User: What is the target?

Expert: It is an ArsC family protein from Burkholderiaceae, possibly a single domain of it.

User: Here are the sequences.

Target: MKTPLTVAQLKTLHRQLGRPLRDMVRDNETEFKDLGLSDPATDETAIYAAIAEHPILLQRPIVVVNDKAAIGRPPESIAALFE

Starting nanobody: QVQLVESGGGLVQAGGSLRLSCAVSGRTRSVFALGWFRQAPGKEREFVAGILTYDGSTYVADSAKGRFTISRDNAKNSVYLQMDSLKPEDTALYYCAASRNVNKRRIYNAESYAYWGQGTQVTVSS

Predicted starting complex, target first:
């Protein structure tokens, strides 16, 4: 497992992504259900903390170019970073 | 696995103070809330106070507001319940509990807590 991102790094990534925070969360992991993340009322601070403590929850791949980010699902979504 | 060990219970006169401690050990990375619950004989277990591990926010039951304060020492992995202005109605077995649920609304719900201590008795005499 790769080095986990801190909450500060996750917040930077979220800003760079410009999408709802839950787009960064993998909802097909056991941890998603076990930690109660399926509840839409979960606040952003809790989501950041959950990803930082359980890095498997972070959606991948995410590509960052020039302070902008995109999720490569589908892979074509990355194309906007190169305009 | 998370282990919780309460201490600090005892007999105290009404109007007095008592400080409960809870030592938390084991796999604590997945604990997102710590709470104190109490159960008096013949009554349902009820929420007393809770603290969120990720931002330190505290929540106190209406019956205890202004009298009880929850706090946490991250370095010692301990949570405390300072109980002031104690009343005979506060007499109960007090439990420390840990929740894996990230939803702060669930802090009040005993059902959301996966790990429980054995409890420490608090008795308030009139």
């Amino acid at each position: 497992m790769k080095t986990p991102l801190t909450v500060a790094q996750l917040k930077t990534l979220h800003r760079q992504l410009g999408r709802p925070l839950r787009d960064m969360v993998r909802d097909n992991e056991t941890e998603f259900k076990d930690l109660g993340l399926s509840d839409p009322a979960t606040d952003e601070t809790a989501i950041y903390a959950a990803i930082a403590e359980h890095p498997i929850l972070l959606q991948r791949p995410i590509v960052v170019v020039n302070d902008k980010a995109a999720i490569g699902r589908p892979p074509e979504s990355i194309a906007a970073l190169f305009e | 696995q998370v282990q919780l060990v309460e201490s600090g219970g005892g007999l105290v006169q009404a109007g007095g103070s008592l400080r409960l401690s809870c030592a938390v050990s084991g796999r604590t990375r997945s604990v997102f809330a710590l709470g104190w619950f109490r159960q008096a004989p013949g009554k349902e277990r009820e929420f007393v106070a809770g603290i969120l591990t990720y931002d330190g926010s505290t929540y106190v039951a209406d019956s205890a507001k202004g009298r009880f304060t929850i706090s946490r020492d991250n370095a010692k992995n301990s949570v405390y319940l300072q109980m002031d202005s104690l009343k005979p109605e506060d007499t109960a077995l007090y439990y420390c509990a840990a929740s894996r649920n990230v939803n702060k609304r669930r802090i009040y719900n005993a059902e959301s807590y996966a790990y429980w201590g054995q409890g420490t008795q608090v008795t308030v005499s009139s």

Where is the site?

Expert: It spans target helix residues D34, L35, T45, A46, A49, A50 and E53, and loop residues G36, L37, D39, A41, T42, D43 and H54. Both chains are numbered sequentially, without an antibody scheme. Every structure and binding outcome here is computed, not measured.

User: Taking the starting nanobody as the incumbent, is F32Y+V102I a predicted gain, loss or neutral?

Expert: A loss. In CDR1, F32 rests against target L35, A49 and A50. In CDR3, V102 contacts target L35, L37, T42 and A46, with a backbone-to-backbone hydrogen bond to L35. The variant has no reliable pose. An added hydroxyl or a longer side chain may fit this largely nonpolar patch poorly, but either mutation could be responsible.

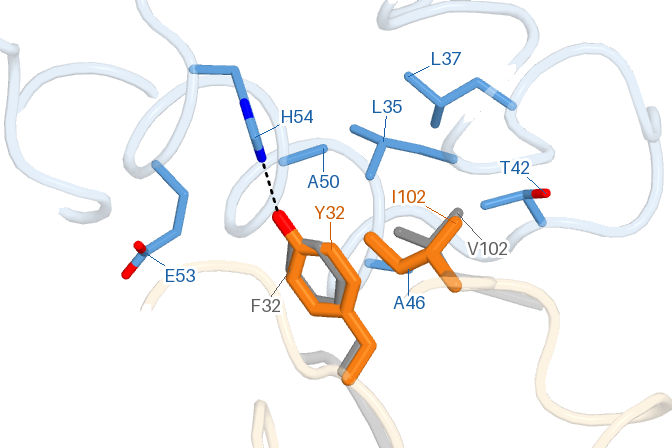
F32Y+V102I near target L35, L37, A46 and A50, with old side chains gray, new ones orange and target residues blue. Each close-up shows one of several predicted models, with close polar atoms joined by dashes; the text goes by what most predictions agree on, which may be fewer bonds.

User: Might F32L be expected to bind more poorly?

Expert: Yes, much poorer binding is expected, with no dependable placement. Leucine is still hydrophobic, so the target's L35, A49 and A50 probably need the broad, flat ring too.

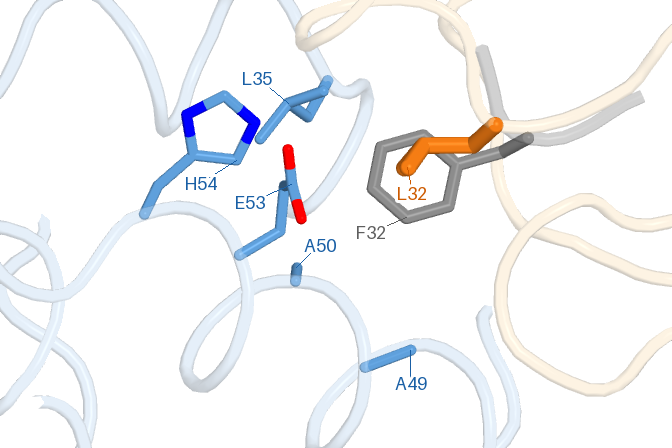
F32L beside target L35, A49 and A50.

User: So if I introduce N101W, does binding go down?

Expert: Yes, it is predicted to drop. N101 in CDR3 only grazes target L35 and G36, and with tryptophan the pose becomes uncertain. The large ring may crowd the neighboring backbone hydrogen bond.

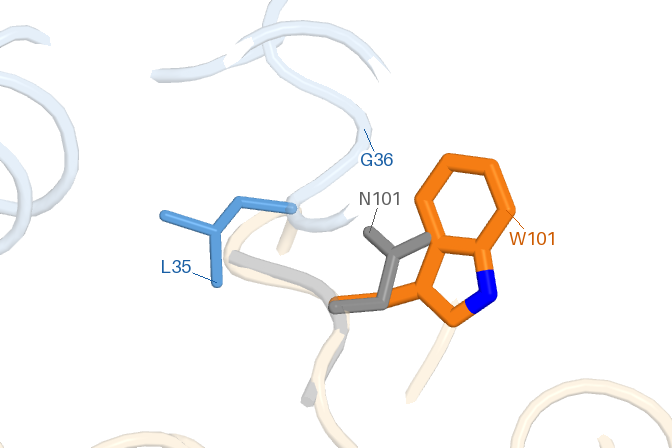
N101W beside target L35 and G36.

User: How would you label K104R: gain, loss or neutral?

Expert: A predicted gain, making it the incumbent. Arginine keeps this CDR3 position's salt bridge with target D43. Binder N103 gains hydrogen bonds to target T42 and the G36 backbone, and binder F32 reaches target E53, while V102 loses contact with target T42. Arginine's broader charged group may seat the loop better.

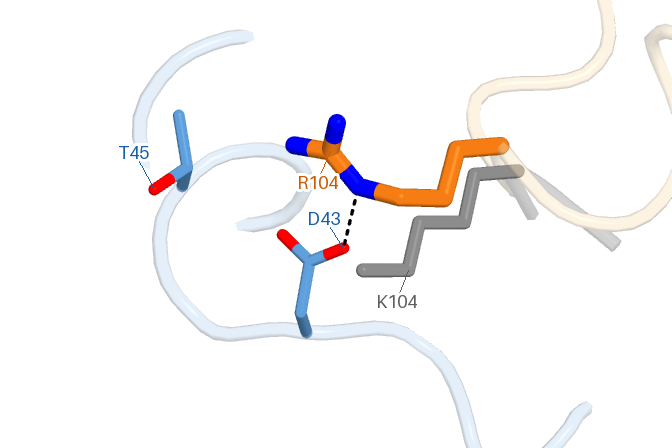
K104R with target D43 and T45.

User: Should R104I+R105K be expected to bind more poorly?

Expert: Yes, far more poorly, and no clear pose emerges. Isoleucine cannot form the salt bridge with target D43, whereas R105 in CDR3 only brushes target A41 and lysine keeps its charge. The lost bridge is the likelier cause, though the pair cannot prove it.

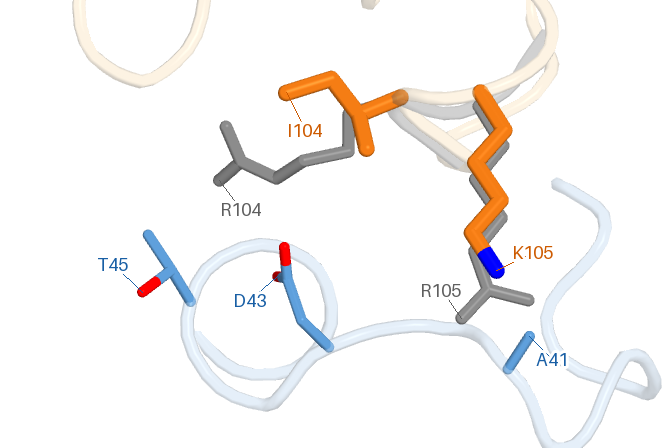
R104I+R105K near target A41, D43 and T45.

User: If I introduce F32L+D55R, does binding go down?

Expert: Yes, it falls sharply in the prediction, without a settled pose. The mutations remove the ring covering target L35, A49, A50, E53 and H54, and reverse a CDR2 charge that hardly reaches target T45. F32L was already costly alone, so D55R's own effect is unknown.

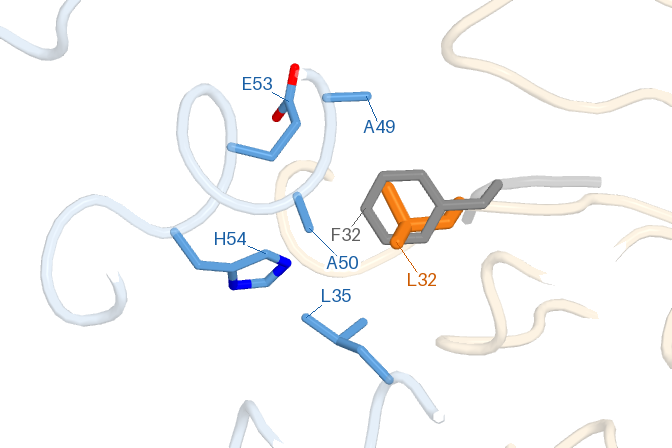
F32L near target L35, A49, A50, E53 and H54.

User: Is G56D a gain, a loss or neutral?

Expert: Neutral, as modelled. Neither glycine nor aspartate at this CDR2 position makes lasting contact with the target. The incumbent stays.

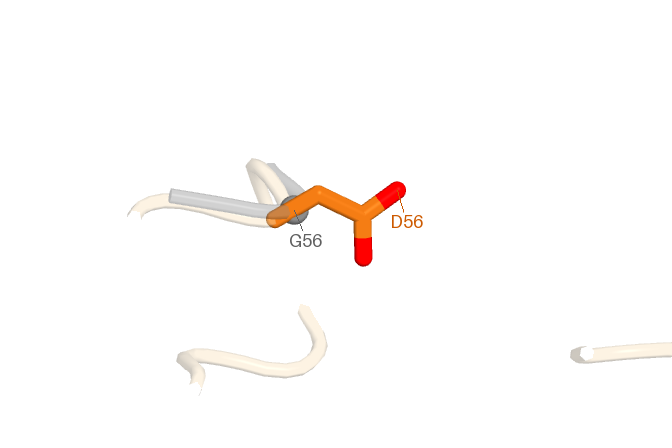
G56D, with no target residue close enough to draw.

User: Might R29W bind more poorly?

Expert: Yes, much poorer binding is expected, and the pose is unresolved. R29 in CDR1 hydrogen-bonds to the target's E53 backbone in the starting design, but only skims target E53 and H54 in the incumbent. Such light contact does not explain the loss, though positive charge near the glutamate may matter.

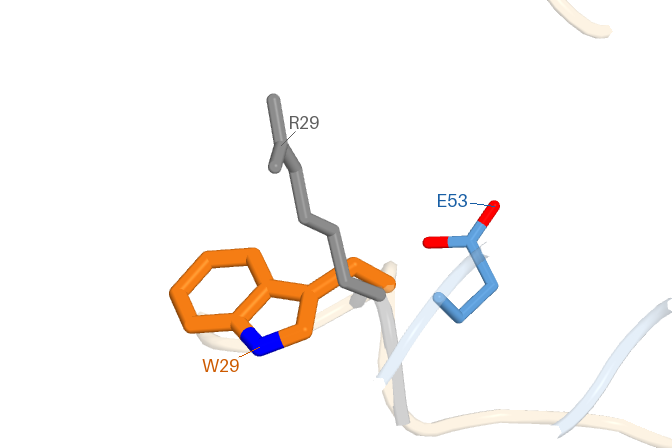
R29W beside target E53.

User: And with S30V+N103S, does binding go down?

Expert: Yes, a steep drop is predicted, with no trustworthy pose. S30 in CDR1 lies at the fringe of target H54. N103 hydrogen-bonds to target G36 and T42 and rests against D39 and T42. Serine may be too short to bridge these, but S30V could contribute.

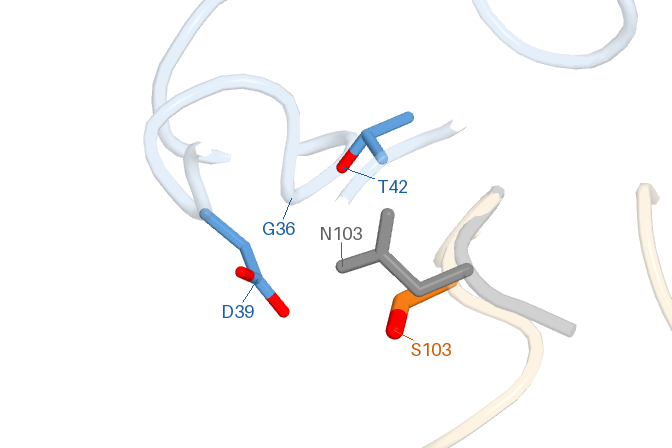
N103S near target G36, D39 and T42.

User: Label F32W+Y54L as gain, loss or neutral.

Expert: A large predicted loss. Binder Y54, in CDR2, lies on target T45, A46 and A49, next to the patch under F32. The variant cannot be placed reliably. Tryptophan may be too big, or leucine may cover the helix poorly; their effects are not separable.

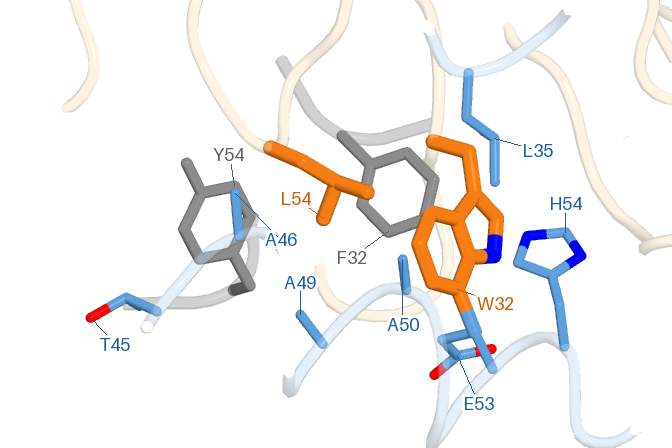
F32W+Y54L near target L35, T45, A46, A49 and A50.

User: Might Y108R be expected to bind more poorly?

Expert: No, it should bind better, and it becomes the incumbent. Neither residue at this CDR3 position touches the target consistently, so contacts do not explain the gain. Extra positive charge may suit the acidic site, or the loop's shape may change.

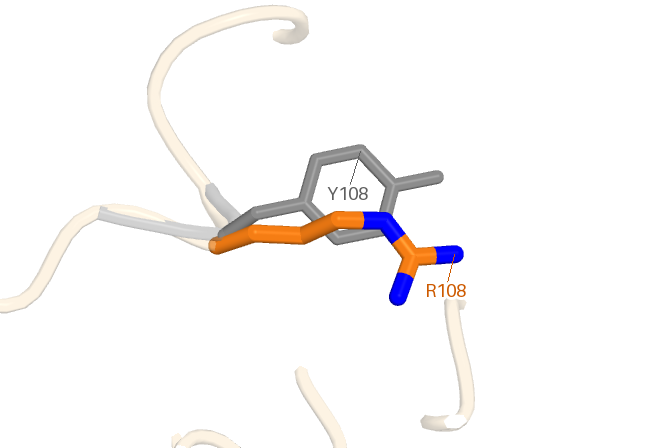
Y108R, with no target residue close enough to draw.

User: So if I introduce Y54F+N103Y, does binding go down?

Expert: Yes, it is predicted to drop greatly, leaving no clear pose. Y54F removes a hydroxyl from the ring on target T45, A46 and A49. N103Y puts a bulky ring where a small amide hydrogen-bonds to target G36 and T42. The second looks more disruptive, but this variant does not isolate it.

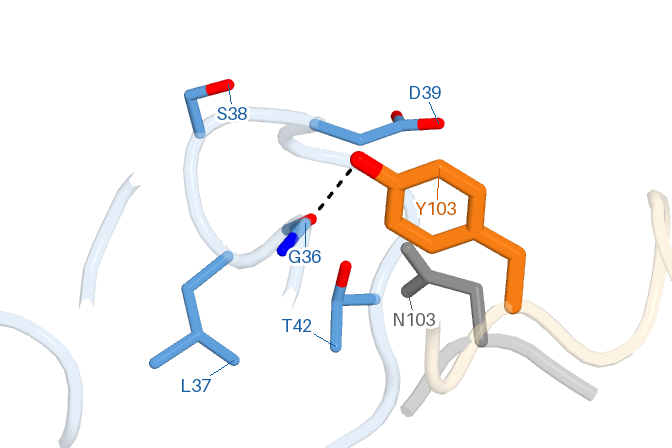
N103Y near target G36, D39 and T42.

User: On this incumbent, is G56D a gain, a loss or neutral?

Expert: Neutral again in the prediction. The position still makes no consistent target contact with either residue, and the mutation is not kept.

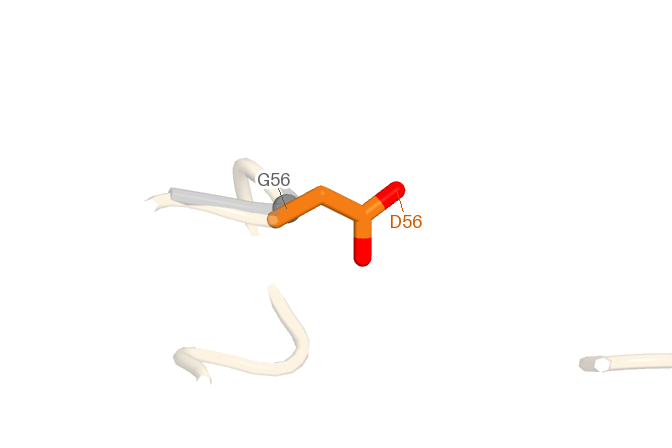
G56D, with no target residue near enough to show.

User: Would you expect V102Y to bind more poorly?

Expert: Yes, far poorer binding is expected, with no convincing placement. Valine nestles against target L37 and A46 while its backbone bonds to target L35. Tyrosine probably needs more room than that close approach allows.

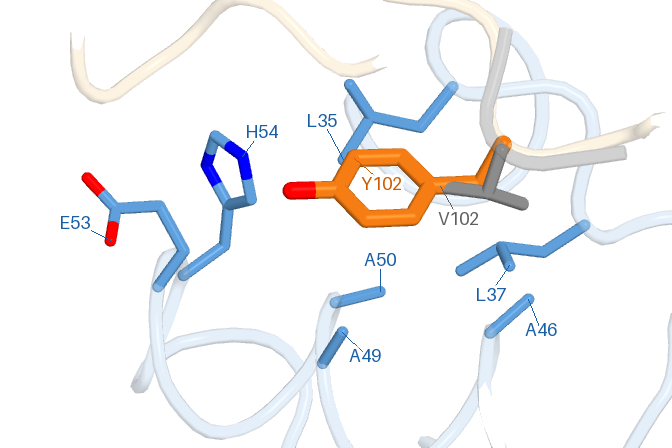
V102Y near target L35, L37 and A46.

User: If I introduce Y54F alone, does binding go down?

Expert: Yes, it is predicted to drop. Phenylalanine still lies on target T45, A46 and A49, so the contacts do not show why the hydroxyl helps. The loss is smaller than with Y54F+N103Y, suggesting that N103Y adds harm of its own.

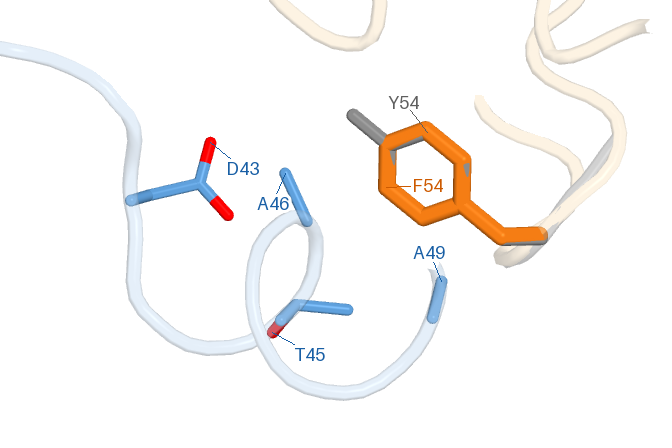
Y54F beside target T45, A46 and A49.

User: Gain, loss or neutral for R104V?

Expert: A large predicted loss, with the pose left uncertain. Short, uncharged valine cannot pair with target D43. Together with the lysine, arginine and isoleucine variants, this suggests the position needs a long, positive side chain.

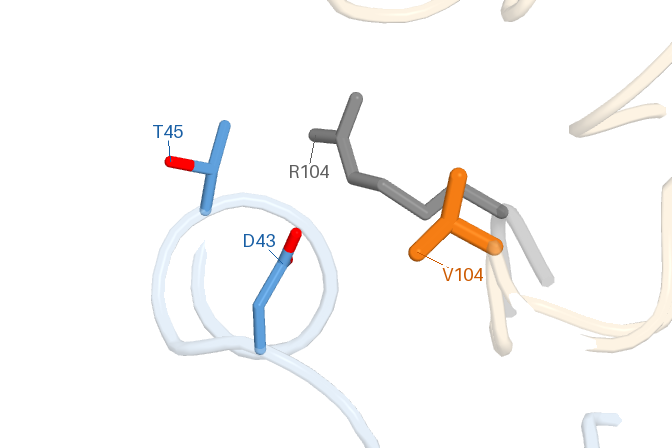
R104V with target D43 and T45.

User: Might G56D+R105H be expected to bind more poorly?

Expert: No, it should bind better, and it becomes the incumbent. R105, which by now forms a salt bridge with target D39, gives way to a histidine that hydrogen-bonds to D39 and rests against target A41. Binder V102 loses contact with target L37, and binder D56 stays clear of the target. Since G56D alone is neutral, R105H probably supplies the gain, perhaps because its compact ring fits the loop more closely.

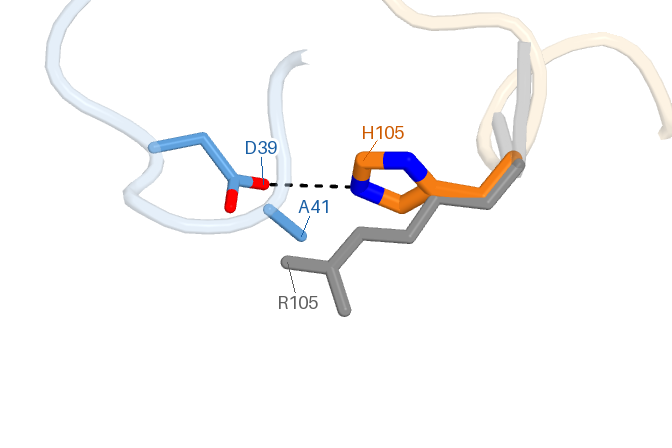
R105H with target D39 and A41.

User: Which design is best overall?

Expert: The one carrying G56D+K104R+R105H+Y108R. It is predicted to bind far better than the start, though its modelled interface is only moderately certain.

Final nanobody: QVQLVESGGGLVQAGGSLRLSCAVSGRTRSVFALGWFRQAPGKEREFVAGILTYDDSTYVADSAKGRFTISRDNAKNSVYLQMDSLKPEDTALYYCAASRNVNRHRIRNAESYAYWGQGTQVTVSS

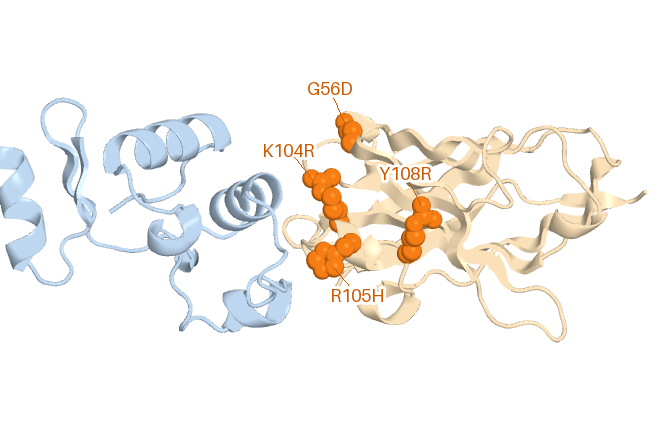
The final complex, with the target pale blue, the binder pale orange and side chains that differ from the start as orange spheres.

User: What does this target want from a binder?

Expert: The predictions favor aromatic rings over its alanine-rich helix: binder F32 on target L35, A49 and A50, and binder Y54, hydroxyl included, on target T45, A46 and A49. Binder R29 adds a backbone hydrogen bond and a salt bridge to target E53 in the final design.

In CDR3, they favor compact V102 with its backbone bonded to target L35, and the small amide of N103 bonding to target G36 and T42. R104 supplies a long, positive partner for target D43, and H105 a polar ring for target D39 and A41. R108 also helps, without steady contact.

They disfavor bulky rings at binder positions 29, 101 and 102, and probably 103, as well as leucine at 32, phenylalanine at 54 and an uncharged, branched side chain at 104.